Antibody substitutions against a YlxR family protein

The target was a YlxR family protein from a Deltaproteobacteria bacterium.

Target sequence: MRRGHLPIRTCIGCHQKKRQDELVRLEMTPGGKVIINEKRGKGKRGYYLCPTLNCFTMAKKRSKLAQSLRGEECFLSFKERLSQEGIRGGGS

Starting antibody Fv, numbered sequentially along each chain (H: marks heavy and L: light; target residues carry no prefix): VH: QVQLVQSGAEVKKPGSSVKVSCKASGYTITRLAINWVRQAPGQGLEWIGQILPIDDNTNYNAKFQGRVTITVDKSTTTAYMELSSLRSEDTAVYFCAGEEIFSSPSGLEYWGQGTTVTVSS VL: DIQMTQSPSSLSASVGDRVTITCKASQDISTNVAWYQQKPGKAPKFLIYYASKLGWGVPDRFSGSGSGTDFTLTISSLQPEDFATYFCQQDYDLSPTFGQGTKLEIK

The two are predicted to dock like this:
């Protein structure tokens, strides 16, 4: 039910293309802070990341959001989102 | 100031295992990635792997996958690298190195003093 | 794996010389390069990150430049304590790799 009608997005960490429902949606606040916002609404720019710690780490090194992703609050929010997926961070 | 203090030198026989410790002090260990890097005599630097103590996430160099285990004890702020099935070519100085995960700079900023592991028959 | 190739492998220079060491990546790695100095019997010392930013306490005679695939470490006026081996490292991937090293010797 969740698949087949969602756009394909590129992960800002690994740069692979995946369905939107396989990814965590991020957005930039007016203050330049990155937050997780999985609303399905239109009109706000989304950035997409695989739900793994490895892709988060790569995004901190590689992506246009690199500096905005560096921060304990953003990291802890992302880890909390991963635990809701039942998925631990990548790398093993 | 971050300090990484490693366990002492080891002499091992082929086929055995070695476990090197790296105690971090002067910083919150969950704000670091603890990396392990080795250097054979007269050779360059070779990355072995890392652990992120905040969630125990590990990444290994494929060359060592299956022979290396990196762990951390957060209560003692000590990381460990265990290398099994030792061969003479594993003779090297083994370094732990800390990388900040929440701030810049990005890179191996903090280094332990090194642990010499000698594998000989 | 991203390969990092340094040149030269070794060089001889005198105190006061300007020295340039290069590092080439096998693919575009943006500015994700770090540089280290290592003296015999010692751990490596962090010098440069993001290709051009100095680590804490690193003398400003050290500088780095480059982006994409080609990177340079420059020492503007060589001091006696600068004779060492220098390594570049890509910090682009989860599995960092080092250049093979450049040994800088006293002439």

All structures and effects on binding here were computed from models of the interface, not measured.

The first mutant, H:R31->Y + H:L52->I + H:N59->R, was predicted to bind worse than the starting design, which remained the template. H:R31 in CDR-H1 had formed a salt bridge with E72, while in CDR-H2, H:N59 had hydrogen-bonded to N54 and H:L52 had grazed L53. The mutant could not be placed reliably on the target. Tyrosine cannot replace arginine's charge, but any of the substitutions could have been responsible.

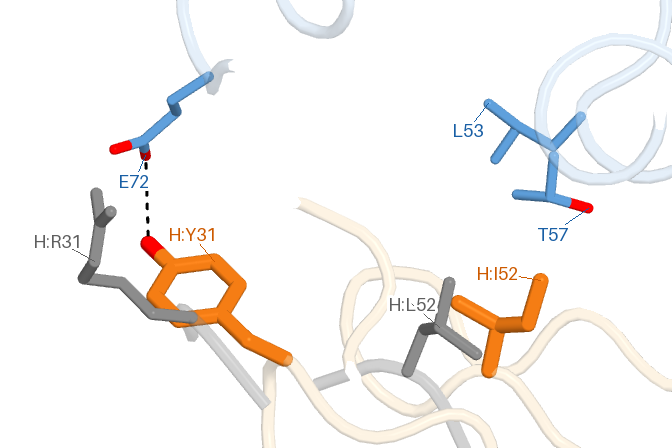
H:R31->Y and H:L52->I near L53, T57 and E72, with old side chains gray, new ones orange and target residues blue. Only one of the repeated predictions is pictured each time, with dashes for its possible hydrogen bonds; a bond that most other predictions lack is treated as absent in the text.

H:D55->W + H:S103->D left predicted binding about the same, and the template was kept. In CDR-H2, tryptophan packed against L53, F75, K79 and L82, where aspartate had made only slight contact. Position H:103 in CDR-H3 still hydrogen-bonded to R70 through the backbone. H:E100 and H:I101 gained contacts, but H:N57 and H:N59 lost their hydrogen bonds to N54, so gains and losses may have cancelled.

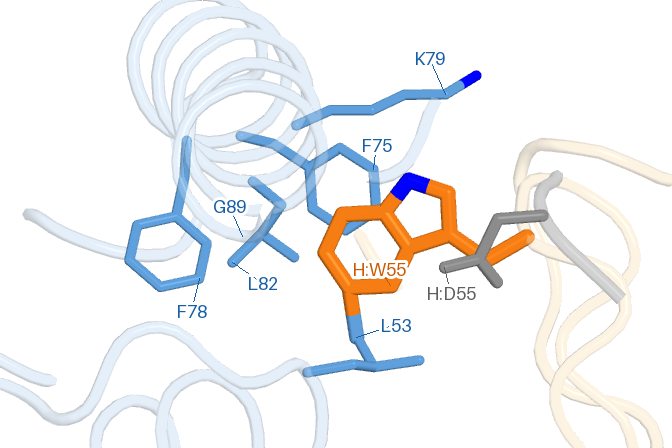
H:D55->W with target residues L53, F75, F78, K79, L82 and G89.

With H:D55->A + H:E99->M, the antibody was predicted to bind far better, and this mutant became the template. Alanine packed on K79, which aspartate had only brushed. In CDR-H3, methionine gave up the salt bridge from H:E99 to K61 and made no steady target contact. These contacts hardly explain so large a gain. Burying a charge costs the water around it, so removing poorly satisfied acids may have helped, though neither substitution was tested alone.

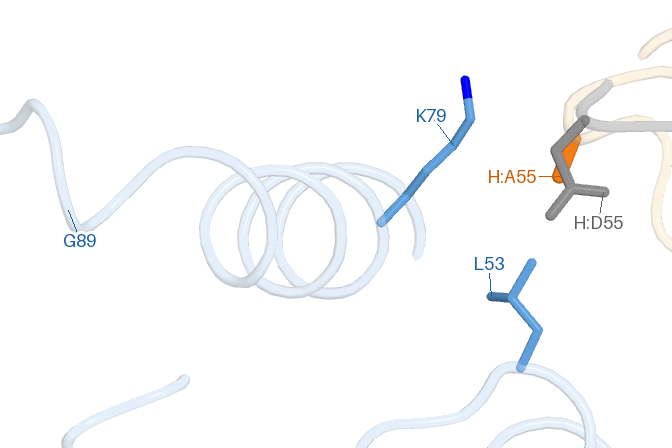
H:D55->A with target residues L53, K79 and G89.

H:F102->L + H:S106->Y, both in CDR-H3, was predicted to bind far worse. H:F102 had rested on E72 and F75, and H:S106 had lain at the edge of R70. No dependable pose emerged. Leucine is hydrophobic but lacks a flat ring, so it may have covered the F75 surface poorly; the bulky tyrosine could also have interfered.

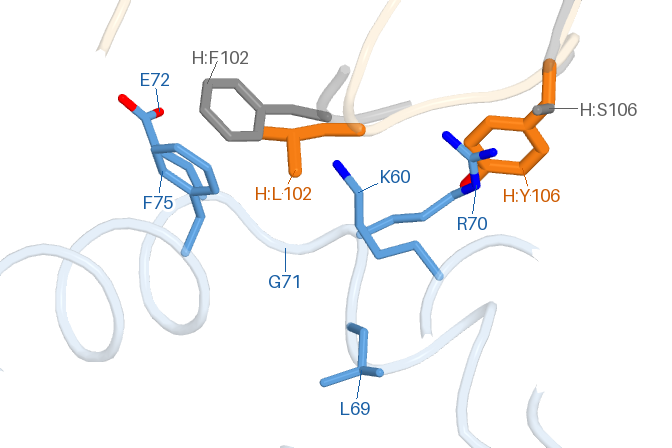
H:F102->L and H:S106->Y laid onto the template's pose, near K60, R70, E72 and F75.

Binding was also predicted to be far worse for H:R31->L + H:I54->L + H:S103->L. Leucine at H:31 could not form the E72 salt bridge. H:I54 in CDR-H2 had packed on F75 and made a backbone hydrogen bond to K79, while H:S103 had only skimmed R70. Without a reliable pose the cause stayed uncertain, although this mutant shared the loss of H:R31 with the first.

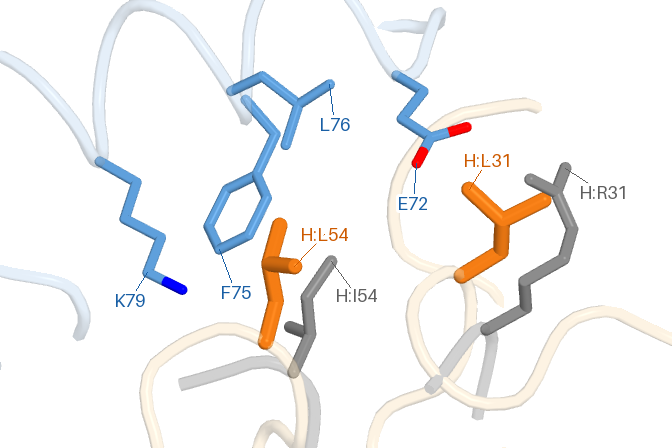
H:I54->L and H:R31->L near E72, F75, L76 and K79.

The mutant H:S106->Y + L:N32->D + L:Y92->F was predicted to bind worse, and its pose shifted. H:Y106 packed on K60 and K61. In CDR-L1, L:D32 traded a hydrogen bond to the K61 backbone for a salt bridge with R62. In CDR-L3, L:F92 packed on H15 instead of R62, with backbone hydrogen bonds to both. Despite further gains elsewhere, the links from H:I54 to K79, H:N59 to N54 and L:D93 to R62 disappeared. New contacts can evidently come at the expense of existing ones.

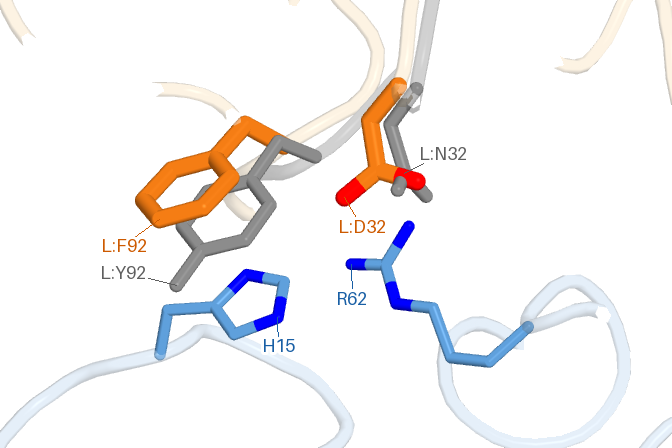
L:Y92->F and L:N32->D near H15 and R62, with the old binder laid onto the new pose.

For H:S104->M + H:S106->A, the prediction was far worse binding, with no trustworthy pose. Both CDR-H3 serines had made only glancing contact with R70, so lost contacts do not explain the result. Their hydroxyls may have helped shape the loop.

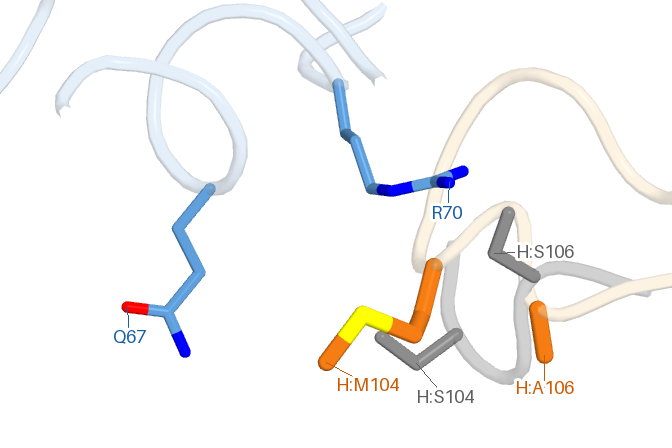
H:S104->M and H:S106->A laid onto the template's pose, near Q67 and R70.

H:I101->L + H:S104->L + L:P96->Q was predicted to bind better and became the template. H:L101 kept the backbone hydrogen bond to K60, and H:L104 packed on R70, which serine had scarcely reached. In CDR-L3, L:Q96 came lightly against K61, where proline had had no steady contact. H:I54 also gained packing on L76. Arginine's long side chain offers a surface for nonpolar packing, which may have suited leucine, but the credit could not be divided.

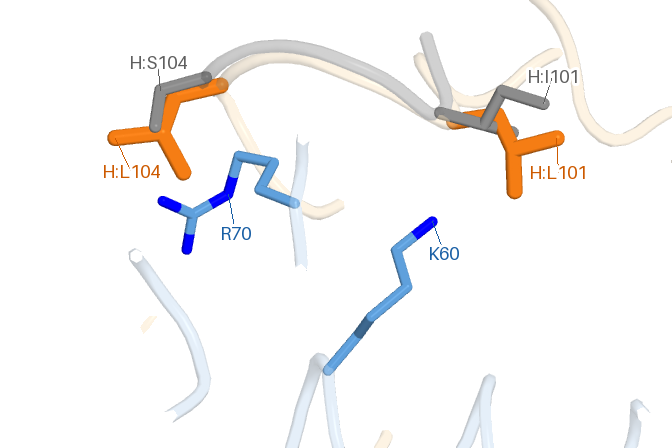
H:I101->L and H:S104->L with target residues K60 and R70.

H:A33->E + L:D93->W was predicted to bind better again and was carried forward as the template. In CDR-H1, glutamate formed a salt bridge with K61, where alanine had made no steady contact. In CDR-L3, tryptophan exchanged the R62 salt bridge for packing on C14, H15 and M58, a patch plausibly suited to a broad ring. H:M99 now packed on K61 and R70, and H:E100 made a backbone hydrogen bond to R70. L:D91 lost its bridge to K61, and the packing of H:I54 on L76 and H:L104 on R70 faded.

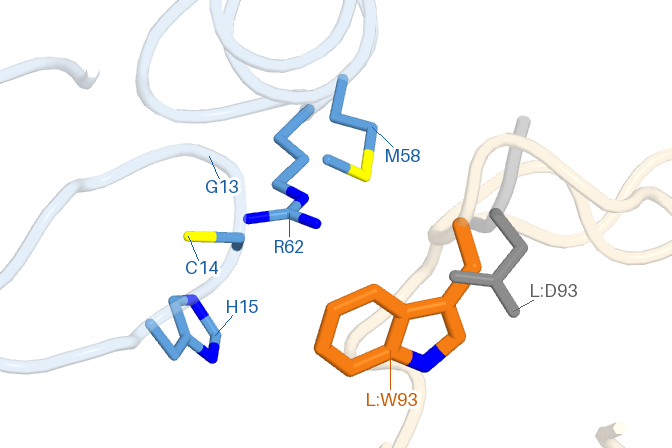
L:D93->W with target residues G13, C14, H15, M58 and R62.

Far worse binding was predicted for H:S106->T + L:Y50->S + L:L94->H. In the template, H:S106 hydrogen-bonded to R70, and L:L94 in CDR-L3 packed on the helix at N54, T57 and M58. L:Y50 in CDR-L2 hydrogen-bonded to the K61 backbone and lay across K61, R62, S63 and A66. The mutant had no reliable pose. Serine is too small to cover tyrosine's footprint and histidine is more polar than leucine, so both light-chain substitutions probably weakened packing.

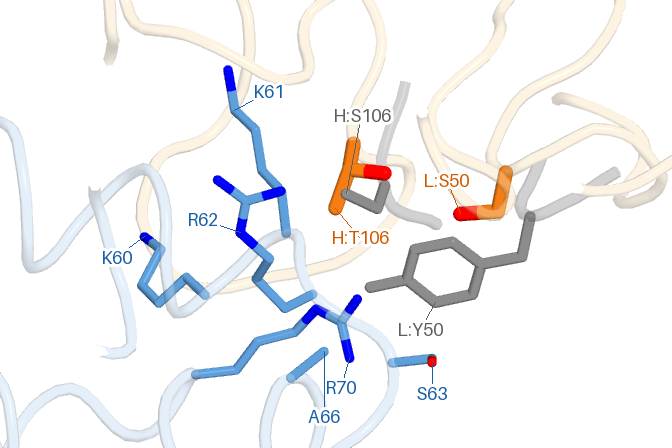
L:Y50->S and H:S106->T near K60, K61, R62, S63, A66 and R70.

The CDR-H3 mutant H:L101->I + H:S103->G + H:L104->D was predicted to bind worse. H:L101 had hydrogen-bonded to K60 through the backbone and packed on K60 and F75, whereas isoleucine only grazed K60 and R70. Glycine kept the backbone hydrogen bond to R70, but aspartate formed no salt bridge with that arginine. H:M99 and H:E100 lost their contacts with R70, and L:Y50 its packing on R62, suggesting a looser fit beyond the substituted residues.

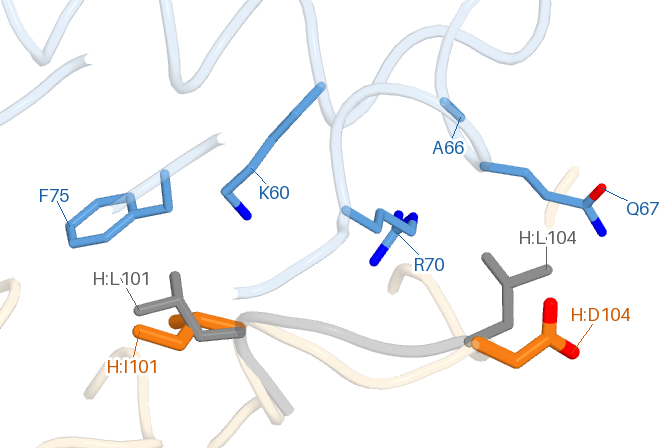
H:L101->I and H:L104->D near K60, A66, Q67, R70 and F75.

H:F102->V + L:Y92->L was predicted to bind far worse and could not be placed with confidence. H:F102 had covered G71, E72 and F75, while L:Y92 had both packed on and hydrogen-bonded to H15 and R62. Smaller aliphatic side chains probably could not replace these rings, though which loss mattered more was unresolved.

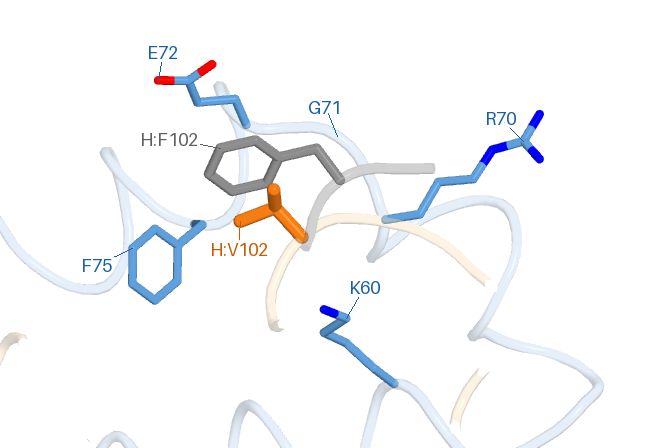
H:F102->V near K60, R70, G71, E72 and F75.

With H:E33->R + H:L101->F + L:Y50->W, predicted binding was far worse. The charge reversal removed the salt bridge to K61, leaving arginine packed on T57. Phenylalanine retained leucine's contacts with K60 and F75. Tryptophan, although larger than tyrosine, kept only the packing on A66. L:D91 and L:W93 picked up interactions with K61, but H:M99 and H:E100 lost their target contacts. A positive charge near K61 and a poorly fitting ring were the likeliest causes.

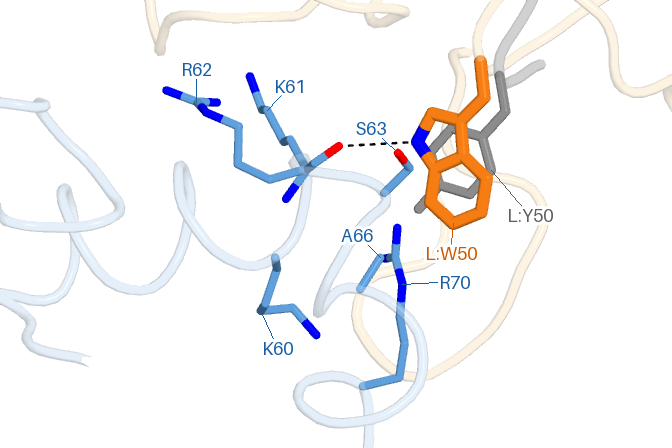
L:Y50->W near K60, K61, R62, S63, A66 and R70.

H:F102->T + L:N32->V + L:Y92->F was likewise predicted to bind far worse. Threonine reached F75 but no longer G71 or E72. Valine packed on K61 instead of R62 and could not make asparagine's hydrogen bond to the K61 backbone. Phenylalanine, lacking tyrosine's hydroxyl, held R62 but lost H15. L:D91 regained K61, yet the hydrogen bonds from L:T31 to S63 and L:Y50 to K61 vanished. Both reduced packing and lost polar contacts probably contributed.

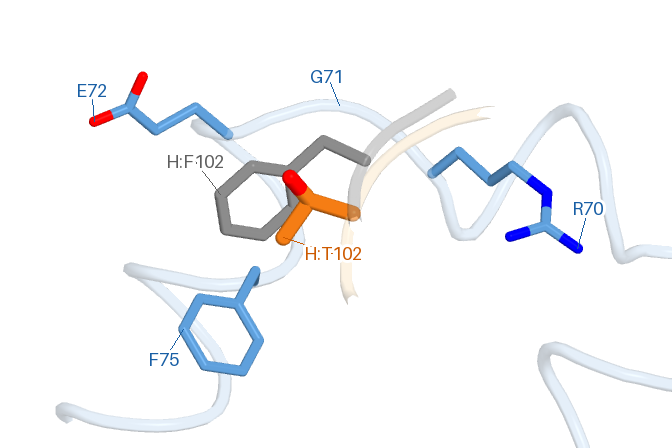
H:F102->T with target residues R70, G71, E72 and F75.

The prediction for H:E100->D + H:L101->I + L:W93->D was far worse binding. The shorter acid at H:100 lost the backbone hydrogen bond to R70, and isoleucine kept its bond to K60 but lost leucine's packing. L:D93 recovered the R62 salt bridge while giving up C14, H15 and M58. H:P105 gained packing on R70, but H:M99 and H:S106 lost their contacts. The restored bridge, perhaps weak because of exposure to water, did not offset these losses.

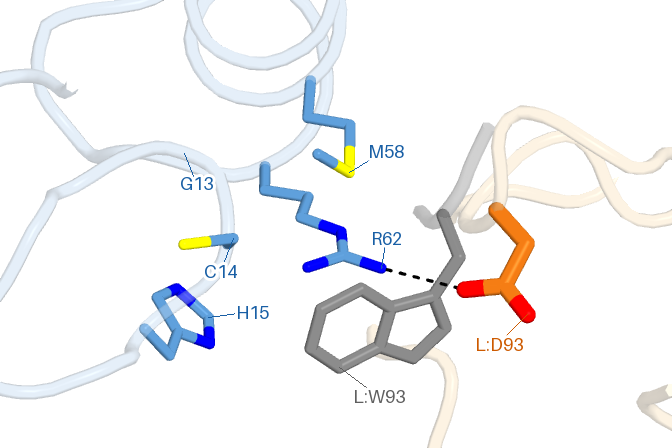
L:W93->D with target residues G13, C14, H15, M58 and R62.

H:N57->Q + L:Y50->N was predicted to bind worse. Glutamine preserved the hydrogen bond to N54 but not the packing on L53. Asparagine merely brushed S63, leaving most of tyrosine's footprint uncovered. In CDR-H3, H:L104 gained packing on R70, while H:M99 and H:E100 lost that residue and H:F102 lost G71. Alongside the serine and tryptophan mutants, this suggested that L:50 needed tyrosine's particular shape and hydroxyl.

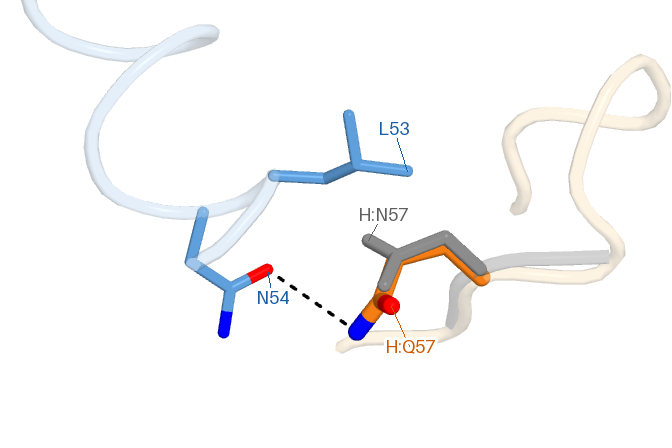
H:N57->Q with target residues L53 and N54.

H:L52->I + H:S103->I + L:Y92->P was predicted to bind far worse and yielded no dependable pose. H:L52 had lightly touched T57 and F75, and H:S103 had made a backbone hydrogen bond to R70. Proline removed the ring and hydroxyl with which L:Y92 had engaged H15 and R62, and it restricts the backbone, making it a plausible but unproven cause.

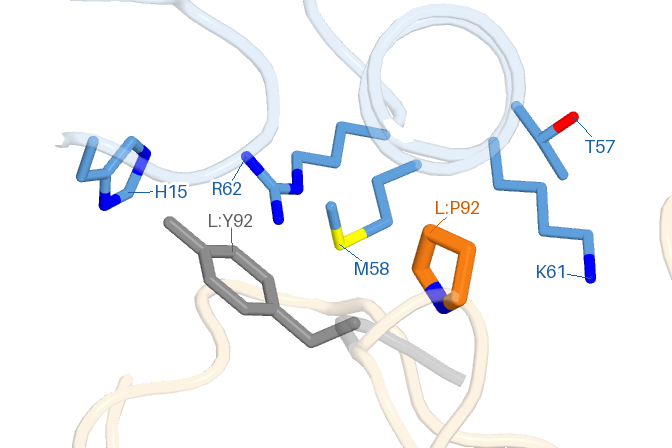
L:Y92->P laid onto the template's pose, near H15, T57, M58, K61 and R62.

The best design overall carried H:A33->E + H:D55->A + H:E99->M + H:I101->L + H:S104->L + L:D93->W + L:P96->Q. It was predicted to bind far better than the starting antibody, with a confidently modelled interface.

Final sequence: VH: QVQLVQSGAEVKKPGSSVKVSCKASGYTITRLEINWVRQAPGQGLEWIGQILPIADNTNYNAKFQGRVTITVDKSTTTAYMELSSLRSEDTAVYFCAGMELFSLPSGLEYWGQGTTVTVSS VL: DIQMTQSPSSLSASVGDRVTITCKASQDISTNVAWYQQKPGKAPKFLIYYASKLGWGVPDRFSGSGSGTDFTLTISSLQPEDFATYFCQQDYWLSQTFGQGTKLEIK

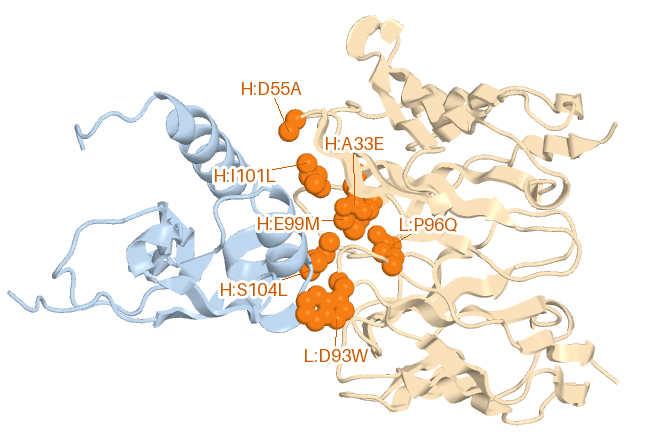
The whole final complex, with the target pale blue, the binder pale orange and side chains that differ from the start as orange spheres.

Against this largely helical, basic site, the predictions favored close packing supported by well-placed polar contacts, although every lesson came from combined substitutions. Aromatic residues carried much of the interface: H:F102 on G71, E72 and F75, L:Y50 on K61 through S63 and A66, L:Y92 on H15 and R62, and L:W93 on C14, H15 and M58. Nonpolar side chains suited the surfaces around them, with H:I54 on F75, H:A55 on K79, H:M99 on K61 and R70, H:L101 on K60 and F75, and L:L94 on N54, T57 and M58.

The favored charges were an acid at H:33 facing K61 and arginine at H:31 facing E72. Small polar residues supplied hydrogen bonds, from H:N57 and H:N59 to N54, H:S106 to R70, L:T31 to S63 and L:N32 to the K61 backbone. The CDR-H3 backbone also held K60 and R70.

The predictions argued against replacing the rings at H:102, L:50 and L:92, even with similar residues, and against reversing the charge at H:33 or giving up H:R31 or H:S106. They also discouraged adding acids simply because the target is basic: the design's predicted binding improved as the acids at H:55, H:99 and L:93 gave way to side chains that could pack.